Nanobody variants against an ASCH domain-containing protein

The target is an ASCH domain-containing protein from Pseudomonadota: MIHRLKILPEYFEAVKQKVKRAEFRKNDRDFKVGDLLLLEEYDKTNNQYTGRFILVRITHVTDLADWAAGYVMLSIDNLSSGKALRVTKSNER

The starting nanobody, numbered sequentially rather than by an antibody scheme: QLQLVESGGGLVQAGGSMRLSCAASRNIAGALVGWHRQAPGKQRELVAKIYYDSIDYADSVKGRFTISRDNTKNTVYLQMNSLKVEDTAVYYCAAFDPDVLQKYWGQGTQVTVSS

Co-folded model of the target and the binder:
Amino acid sequence: MIHRLKILPEYFEAVKQKVKRAEFRKNDRDFKVGDLLLLEEYDKTNNQYTGRFILVRITHVTDLADWAAGYVMLSIDNLSSGKALRVTKSNER
Amino acid sequence: QLQLVESGGGLVQAGGSMRLSCAASRNIAGALVGWHRQAPGKQRELVAKIYYDSIDYADSVKGRFTISRDNTKNTVYLQMNSLKVEDTAVYYCAAFDPDVLQKYWGQGTQVTVSS
């Protein structure tokens, strides 16, 4: 399963450099170990995608219900990154 | 292996302000950090949390409380404005480190809001 998620530019770079190795997200998509996240860099100031992306694999799902109902921490492992030739439409999440 | 020490609590009049600090014994830039509180006779509840740019608040404090982080000091803050008597509680700093999958709790600091 591949899940498309927005990521702000400063955190995009941190994931790319493997400094940030997890994603804190609402579990509204039934995230599972082995699923892929397509992290798409999103410029919130200009309300558009930059075209850069990172593909990561979920290696662990931590349930944080005792912290925030409905949220999980997704441990991730980087697979690849790149830049699309065209701007994709905005997704909510 | 990670210690969290809260400070800044005390007695304050309703409508007042207070800033809580949570000092960590090591770098917590990659950790999820939150403030929880437990009022007398109630269950502990999440008040605010921060993970990188992901910040969220309980509805009861939204617009009045602000969580922030200074990674150069390994410290997380909770700025509490427009305090109400119902904000009276023991406030706990908590962290989850996703690199080692461990949760940590501080010992708490008392906040008392008088009318």

Plausible as they may be, the structures and binding effects described here are computed predictions, not measurements.

1. What happens when the binder takes Y52→R in CDR2 together with A95→L in CDR3? Predicted affinity falls sharply against the starting design, which serves as the baseline. There, Y52 rests against the target's Y11 and K20, while A95 only grazes target W67. The variant cannot be placed on the target with confidence, so its contacts are unknown and neither replacement can be singled out. Both are dropped.

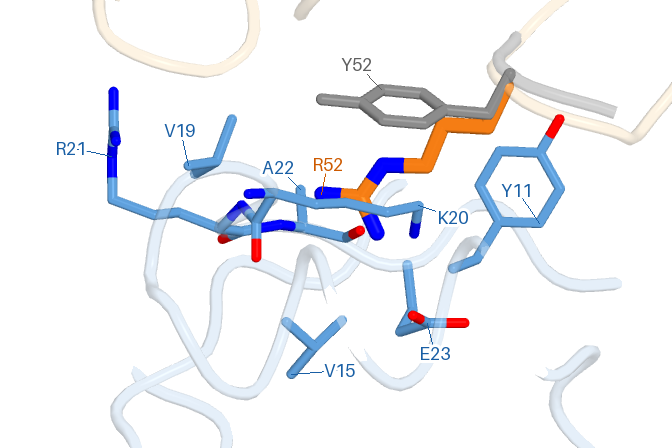
Y52→R on the earlier pose, with the old side chain gray, the new one orange and target residues, including Y11, V19 and K20, blue. Each close-up shows one of several predicted models, with close polar atoms joined by dashes; the discussion ignores those that don't recur across predictions.

2. Does S54→E, which adds a negative charge to CDR2, make a difference? The prediction stays about level. Serine lightly brushes the target's F24, and the longer glutamate brushes both Y11 and F24. Such glancing contact probably contributes little with either side chain, and the baseline keeps S54.

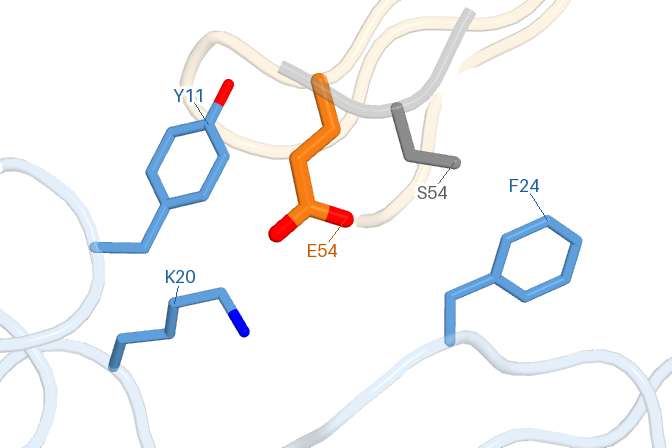
S54→E beside target residues Y11, K20 and F24.

3. How does Y52→R fare when paired with L101→M in CDR3? The pair comes out behind in the prediction and is not kept. The binder adopts a different pose, in which R52 skims the target's L8 instead of lying against Y11 and K20. Binder L101 meets target H60, whereas M101 makes only faint contact with L64, W67 and M73. Both original packing sites are given up, but the move obscures what each replacement costs.

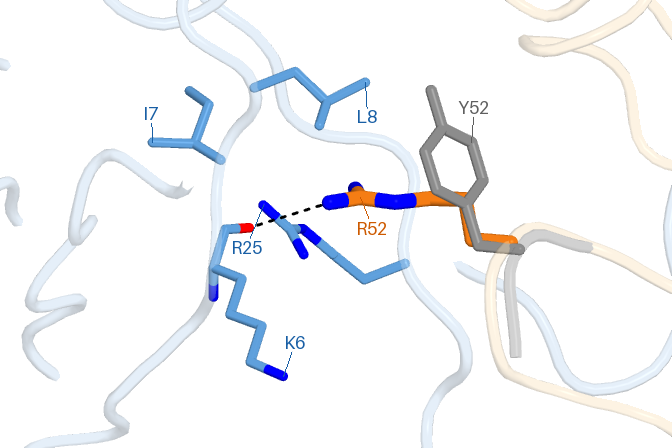
Y52→R near target K6, I7, L8 and R25, with the old binder laid onto the new pose.

4. What follows from Y51→I in CDR2 combined with K103→F in CDR3? Together they are predicted to weaken binding greatly. In the baseline, Y51 hydrogen-bonds to the backbone of target A22 and nestles against A22, F24 and M73, while binder K103 forms a salt bridge with target D66. Isoleucine has no ring and phenylalanine no charge, so either loss could matter, but no reliable pose emerges to settle it. The baseline stands.

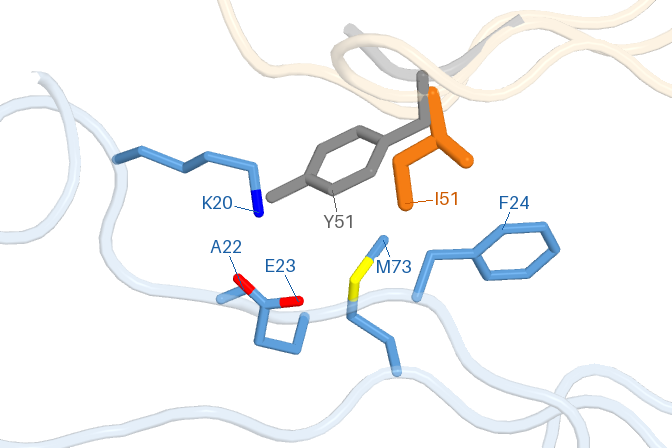
Y51→I on the earlier pose, among target residues including A22, F24 and M73.

5. Suppose two polar side chains come in, through Y51→S and, in CDR3, P98→N: what is the result? The predicted effect is strongly negative, and the pair is set aside. The binder's Y51 and P98 both lie against the target's A22 and M73. Small polar residues would plausibly cover that nonpolar surface poorly, although the variant's placement is too uncertain to show this or to divide the blame.

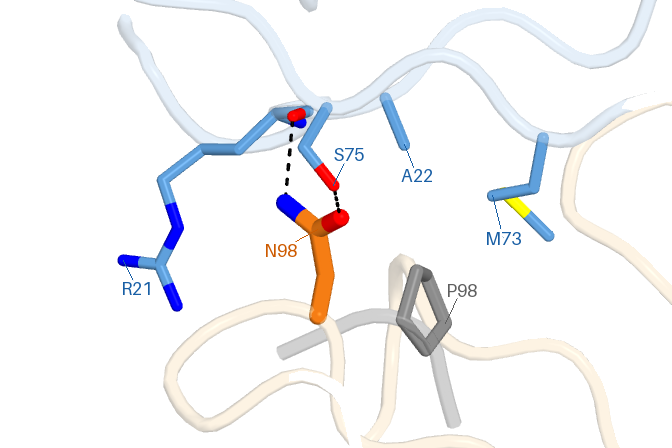
P98→N with target residues R21, A22, M73 and S75.

6. What does removing a CDR2 side chain through D53→G do? Predicted affinity rises, and this variant becomes the baseline. Aspartate leans on the target's Y11 and also hydrogen-bonds to it through the binder's backbone. Glycine gives up the packing but keeps the bond. The contacts alone do not explain the gain; glycine may let the loop turn more easily, or spare a charged group from losing water beside an aromatic ring.

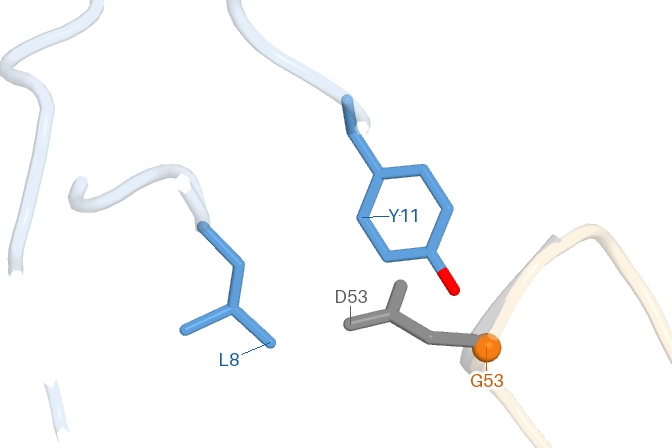
D53→G next to target residues L8 and Y11.

7. With G53 now next door, how does S54→E perform? Predicted binding is again essentially unchanged. Where serine just reaches the target's F24, glutamate settles against Y11. Elsewhere, binder Y52 gains a hydrogen bond to the backbone of target V19, and binder L32 loses touch with target L64. These shifts bring no clear net benefit, so S54 stays.

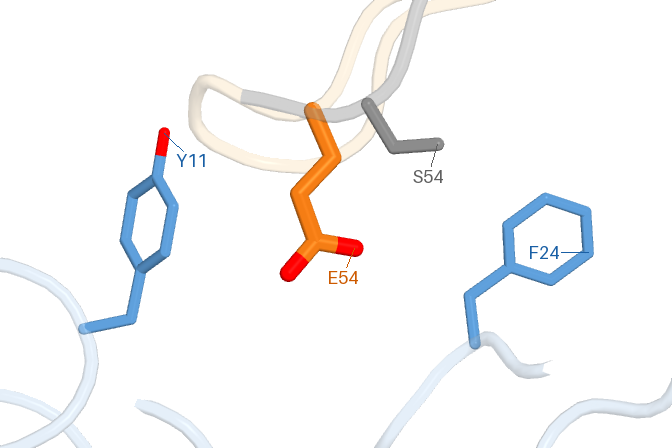
S54→E with target residues Y11 and F24.

8. How does the binder respond to D99→S, which takes a charge out of CDR3? It ties with the baseline in the prediction, and D99 is retained. The salt bridge to the target's R21 disappears, and serine finds no lasting partner. Binder L32 meanwhile trades target L64 for F24 and M73. The bridge may be worth little, as is common for charge pairs exposed to water, or the repacking may offset its loss.

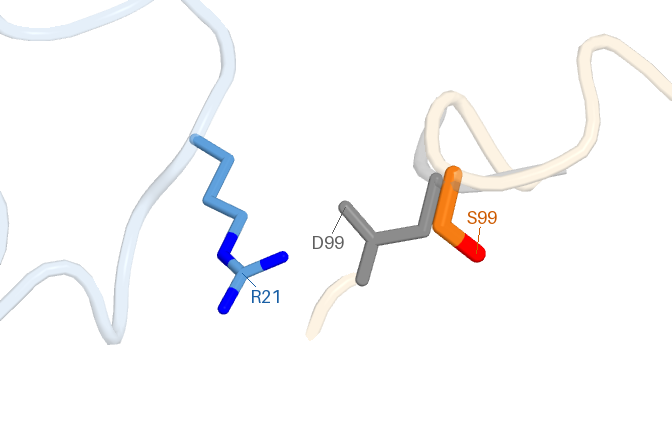
D99→S and target residue R21.

9. What comes of A95→Y, a much larger side chain in CDR3? This replacement is predicted to weaken binding and is discarded. Tyrosine, like alanine, hardly reaches the target's W67. Nearby, binder F96 picks up W67, and binder L32 moves from target L64 to F24 and M73. Nothing in these contacts clearly accounts for the decline, though the added bulk may strain the loop without giving it a useful contact of its own.

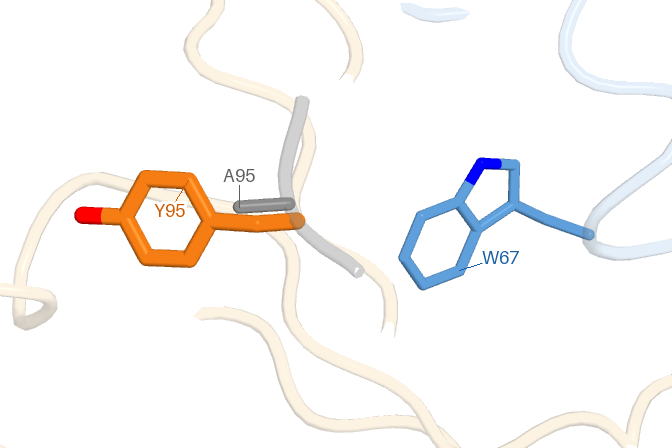
A95→Y beside target residue W67.

10. Where does Y52→I, an exchange of a ring for a branched side chain, leave the design? It comes out behind the baseline in the prediction, so Y52 stays. Tyrosine spans the target's Y11 and K20, but isoleucine holds only K20, and binder L32 also parts from target L64. Being hydrophobic seems insufficient here: the position probably needs the reach and flat face of a ring to engage Y11 as well.

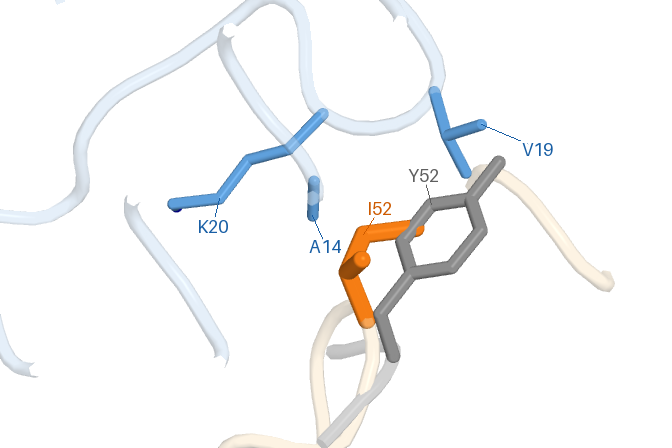
Y52→I near target A14, V19 and K20, with the old binder laid onto the new pose.

11. And what about a similar exchange in CDR3, F96→I? Predicted affinity falls steeply, and the baseline keeps F96. Phenylalanine lies across the target's T62, L64 and M73, whereas isoleucine meets W67 and M73. Binder Y51 loses target M73, binder L32 shifts from L64 to F24, and binder W105 gains W67. The new contacts evidently do not compensate, suggesting that the broad ring fills this patch and supports the packing around it.

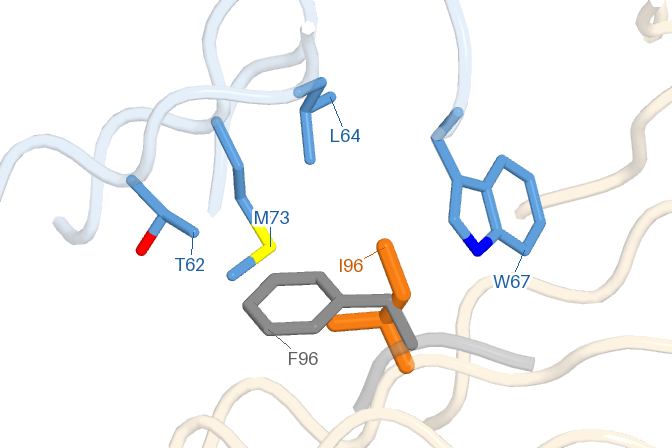
F96→I among target residues T62, L64, W67 and M73.

12. How do Y51→L and K103→Q work out together? Their predicted effect is large and negative, and neither is carried forward. Leucine keeps the target's M73 but loses F24 and the hydrogen bond to the A22 backbone. Glutamine exchanges the salt bridge with target D66 for a hydrogen bond to W67. Among other adjustments, binder P98 slips off target M73 while binder L32 gains it. Losing the ring, the charge or both could be responsible.

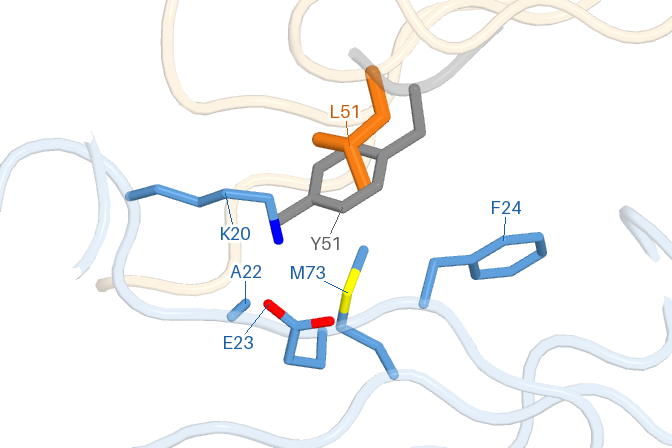
Y51→L with target residues including A22, F24 and M73.

13. Does trimming a CDR1 side chain with V33→A change anything? Predicted affinity holds roughly steady, and the baseline remains as it is. Valine and alanine each make only marginal contact with the target's W67, so there is probably little to lose. Binder L32 lets go of target L64 here too, which suggests that this contact is not decisive.

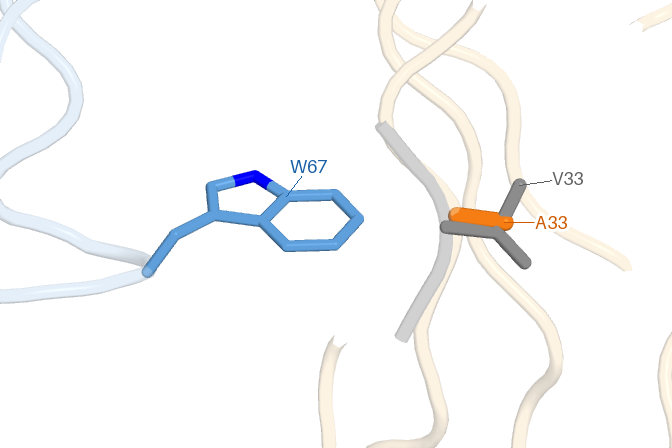
V33→A near target residue W67.

14. What if CDR2 loses one tyrosine and gains another, through Y51→A and G53→Y? The variant comes out far behind in the prediction and is dropped. No dependable pose is found. Alanine is presumably too short to cover the target's F24 and M73 as Y51 does, and tyrosine might disturb the loop where G53 bonds through its backbone to target Y11. The trial cannot separate these possibilities.

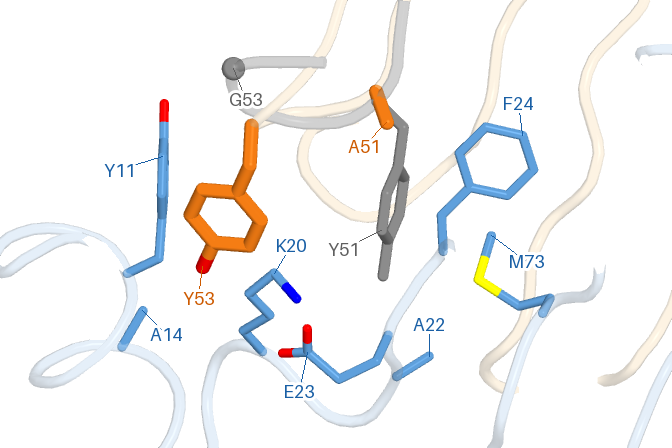
G53→Y and Y51→A on the earlier pose, with target residues including Y11, A22, F24 and M73.

15. What is the effect of adding a side chain to CDR1 with G34→Q? It is predicted to weaken binding, so G34 remains. Glycine scarcely touches the target's W67, while glutamine hydrogen-bonds to that residue's backbone. However, the binder's L32 and framework residue L46 both lose their packing against W67, even as binder F96 gains some. A likely reading is that glutamine crowds a nonpolar cradle around the tryptophan, costing more than the bond returns.

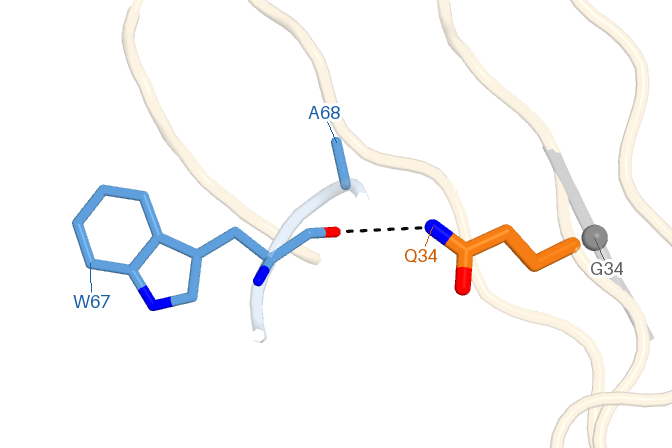
G34→Q by target W67 and A68, with the old binder laid onto the new pose.

16. How does a positive charge in CDR3, from F96→K, play out? Predicted affinity falls a long way, and the replacement is rejected. The variant has no trustworthy pose, but the baseline offers a probable reason. Its F96 covers the target's T62, L64 and M73, a largely nonpolar patch where lysine would supply no ring and its charge would be costly to bury.

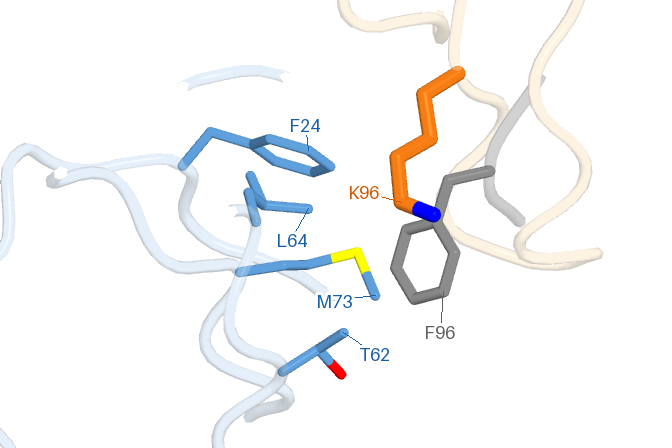
F96→K with target residues F24, T62, L64 and M73.

17. What happens when Y51→F removes just a hydroxyl group? The prediction shows no appreciable change, and the baseline keeps Y51. The hydrogen bond to the backbone of target A22 is gone, yet the ring sits against A22, F24 and M73. Elsewhere some packing is lost, while the binder's Y52 and K103 gain bonds to the backbones of target V19 and D63, respectively. The ring appears to matter more than the hydroxyl, although those new bonds may compensate.

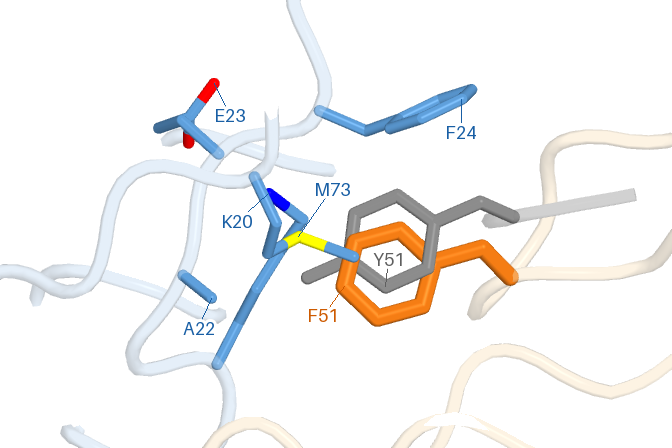
Y51→F among target residues including A22, F24 and M73.

18. How does a larger ring in CDR2, from Y52→W, compare? It comes out ahead in the prediction and joins G53 in the baseline. Tryptophan keeps tyrosine's contacts with the target's Y11 and K20 and extends to A14 and V19, while binder L32 swaps target L64 for F24. The wider indole probably covers more nonpolar surface, which fits the poorer showing of the smaller isoleucine at this position.

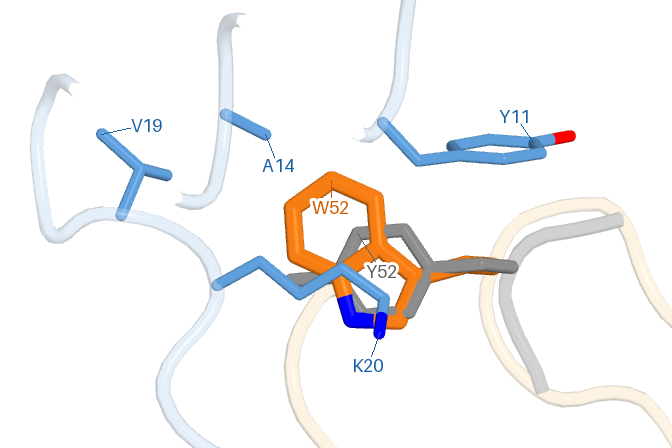
Y52→W with target residues Y11, A14, V19 and K20.

19. What does G30→T in CDR1 do in combination with S54→E? The pair is predicted to strengthen binding, and both replacements are kept. Neither G30 nor S54 has a persistent contact in the baseline. Threonine now grazes the target's V19, and glutamate lies against Y11, perhaps through its methylene groups. Since S54→E alone is neutral on earlier baselines, the gain could come from threonine, from the combination, or from glutamate acting differently near binder W52.

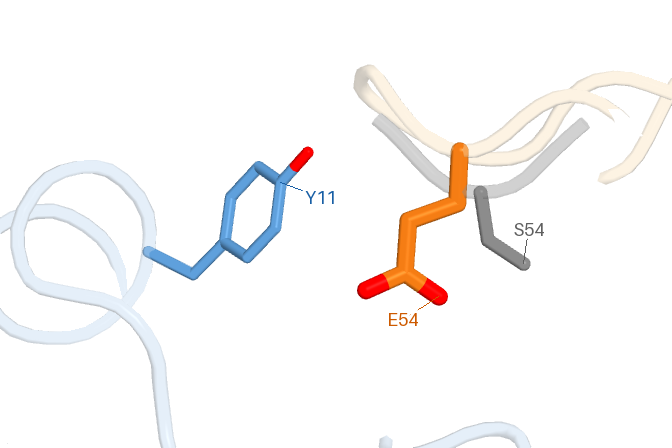
S54→E beside target residue Y11.

The best design overall carries G30→T, Y52→W, D53→G and S54→E. It comes out far ahead of the starting design in the prediction, and its interface is modelled with confidence.

Its sequence is: QLQLVESGGGLVQAGGSMRLSCAASRNIATALVGWHRQAPGKQRELVAKIYWGEIDYADSVKGRFTISRDNTKNTVYLQMNSLKVEDTAVYYCAAFDPDVLQKYWGQGTQVTVSS

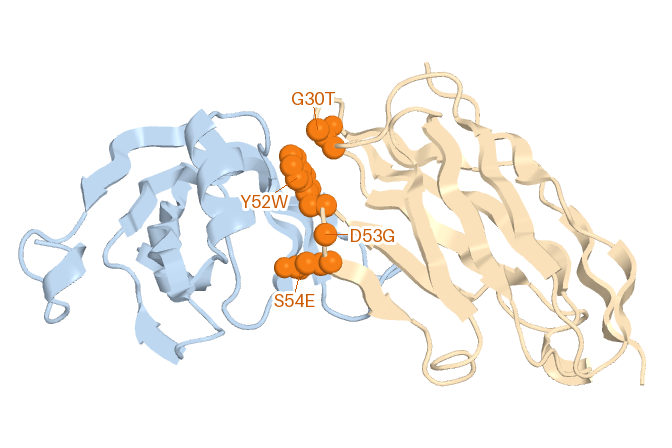
The whole final complex, with the target pale blue, the binder pale orange and the side chains that differ from the start as orange spheres.

Against this target, the predictions favor aromatic side chains at binder positions 51, 52 and 96. Position 51 covers the target's F24 and M73 about equally well with tyrosine or phenylalanine. Position 52 does best with tryptophan, which spans target Y11, A14, V19 and K20, and position 96 with phenylalanine, which lies over target T62, L64 and M73. Glycine is preferred to aspartate at position 53, where the backbone supplies the hydrogen bond to target Y11. The binder's T30 and E54 are supported only as a pair.

The favored design also surrounds the target's W67 with the binder's L32, H36, L46, K49 and A94, and keeps binder positions 34 and 95 small. Binder P98 and L101 add nonpolar contact with target A22 and H60. Of the salt bridges, the one from binder D99 to target R21 appears dispensable, while that from binder K103 to target D66 is never tested alone. The predictions argue against putting aliphatic or charged residues in place of the key rings, and against gaining a hydrogen bond at the expense of the packing around target W67.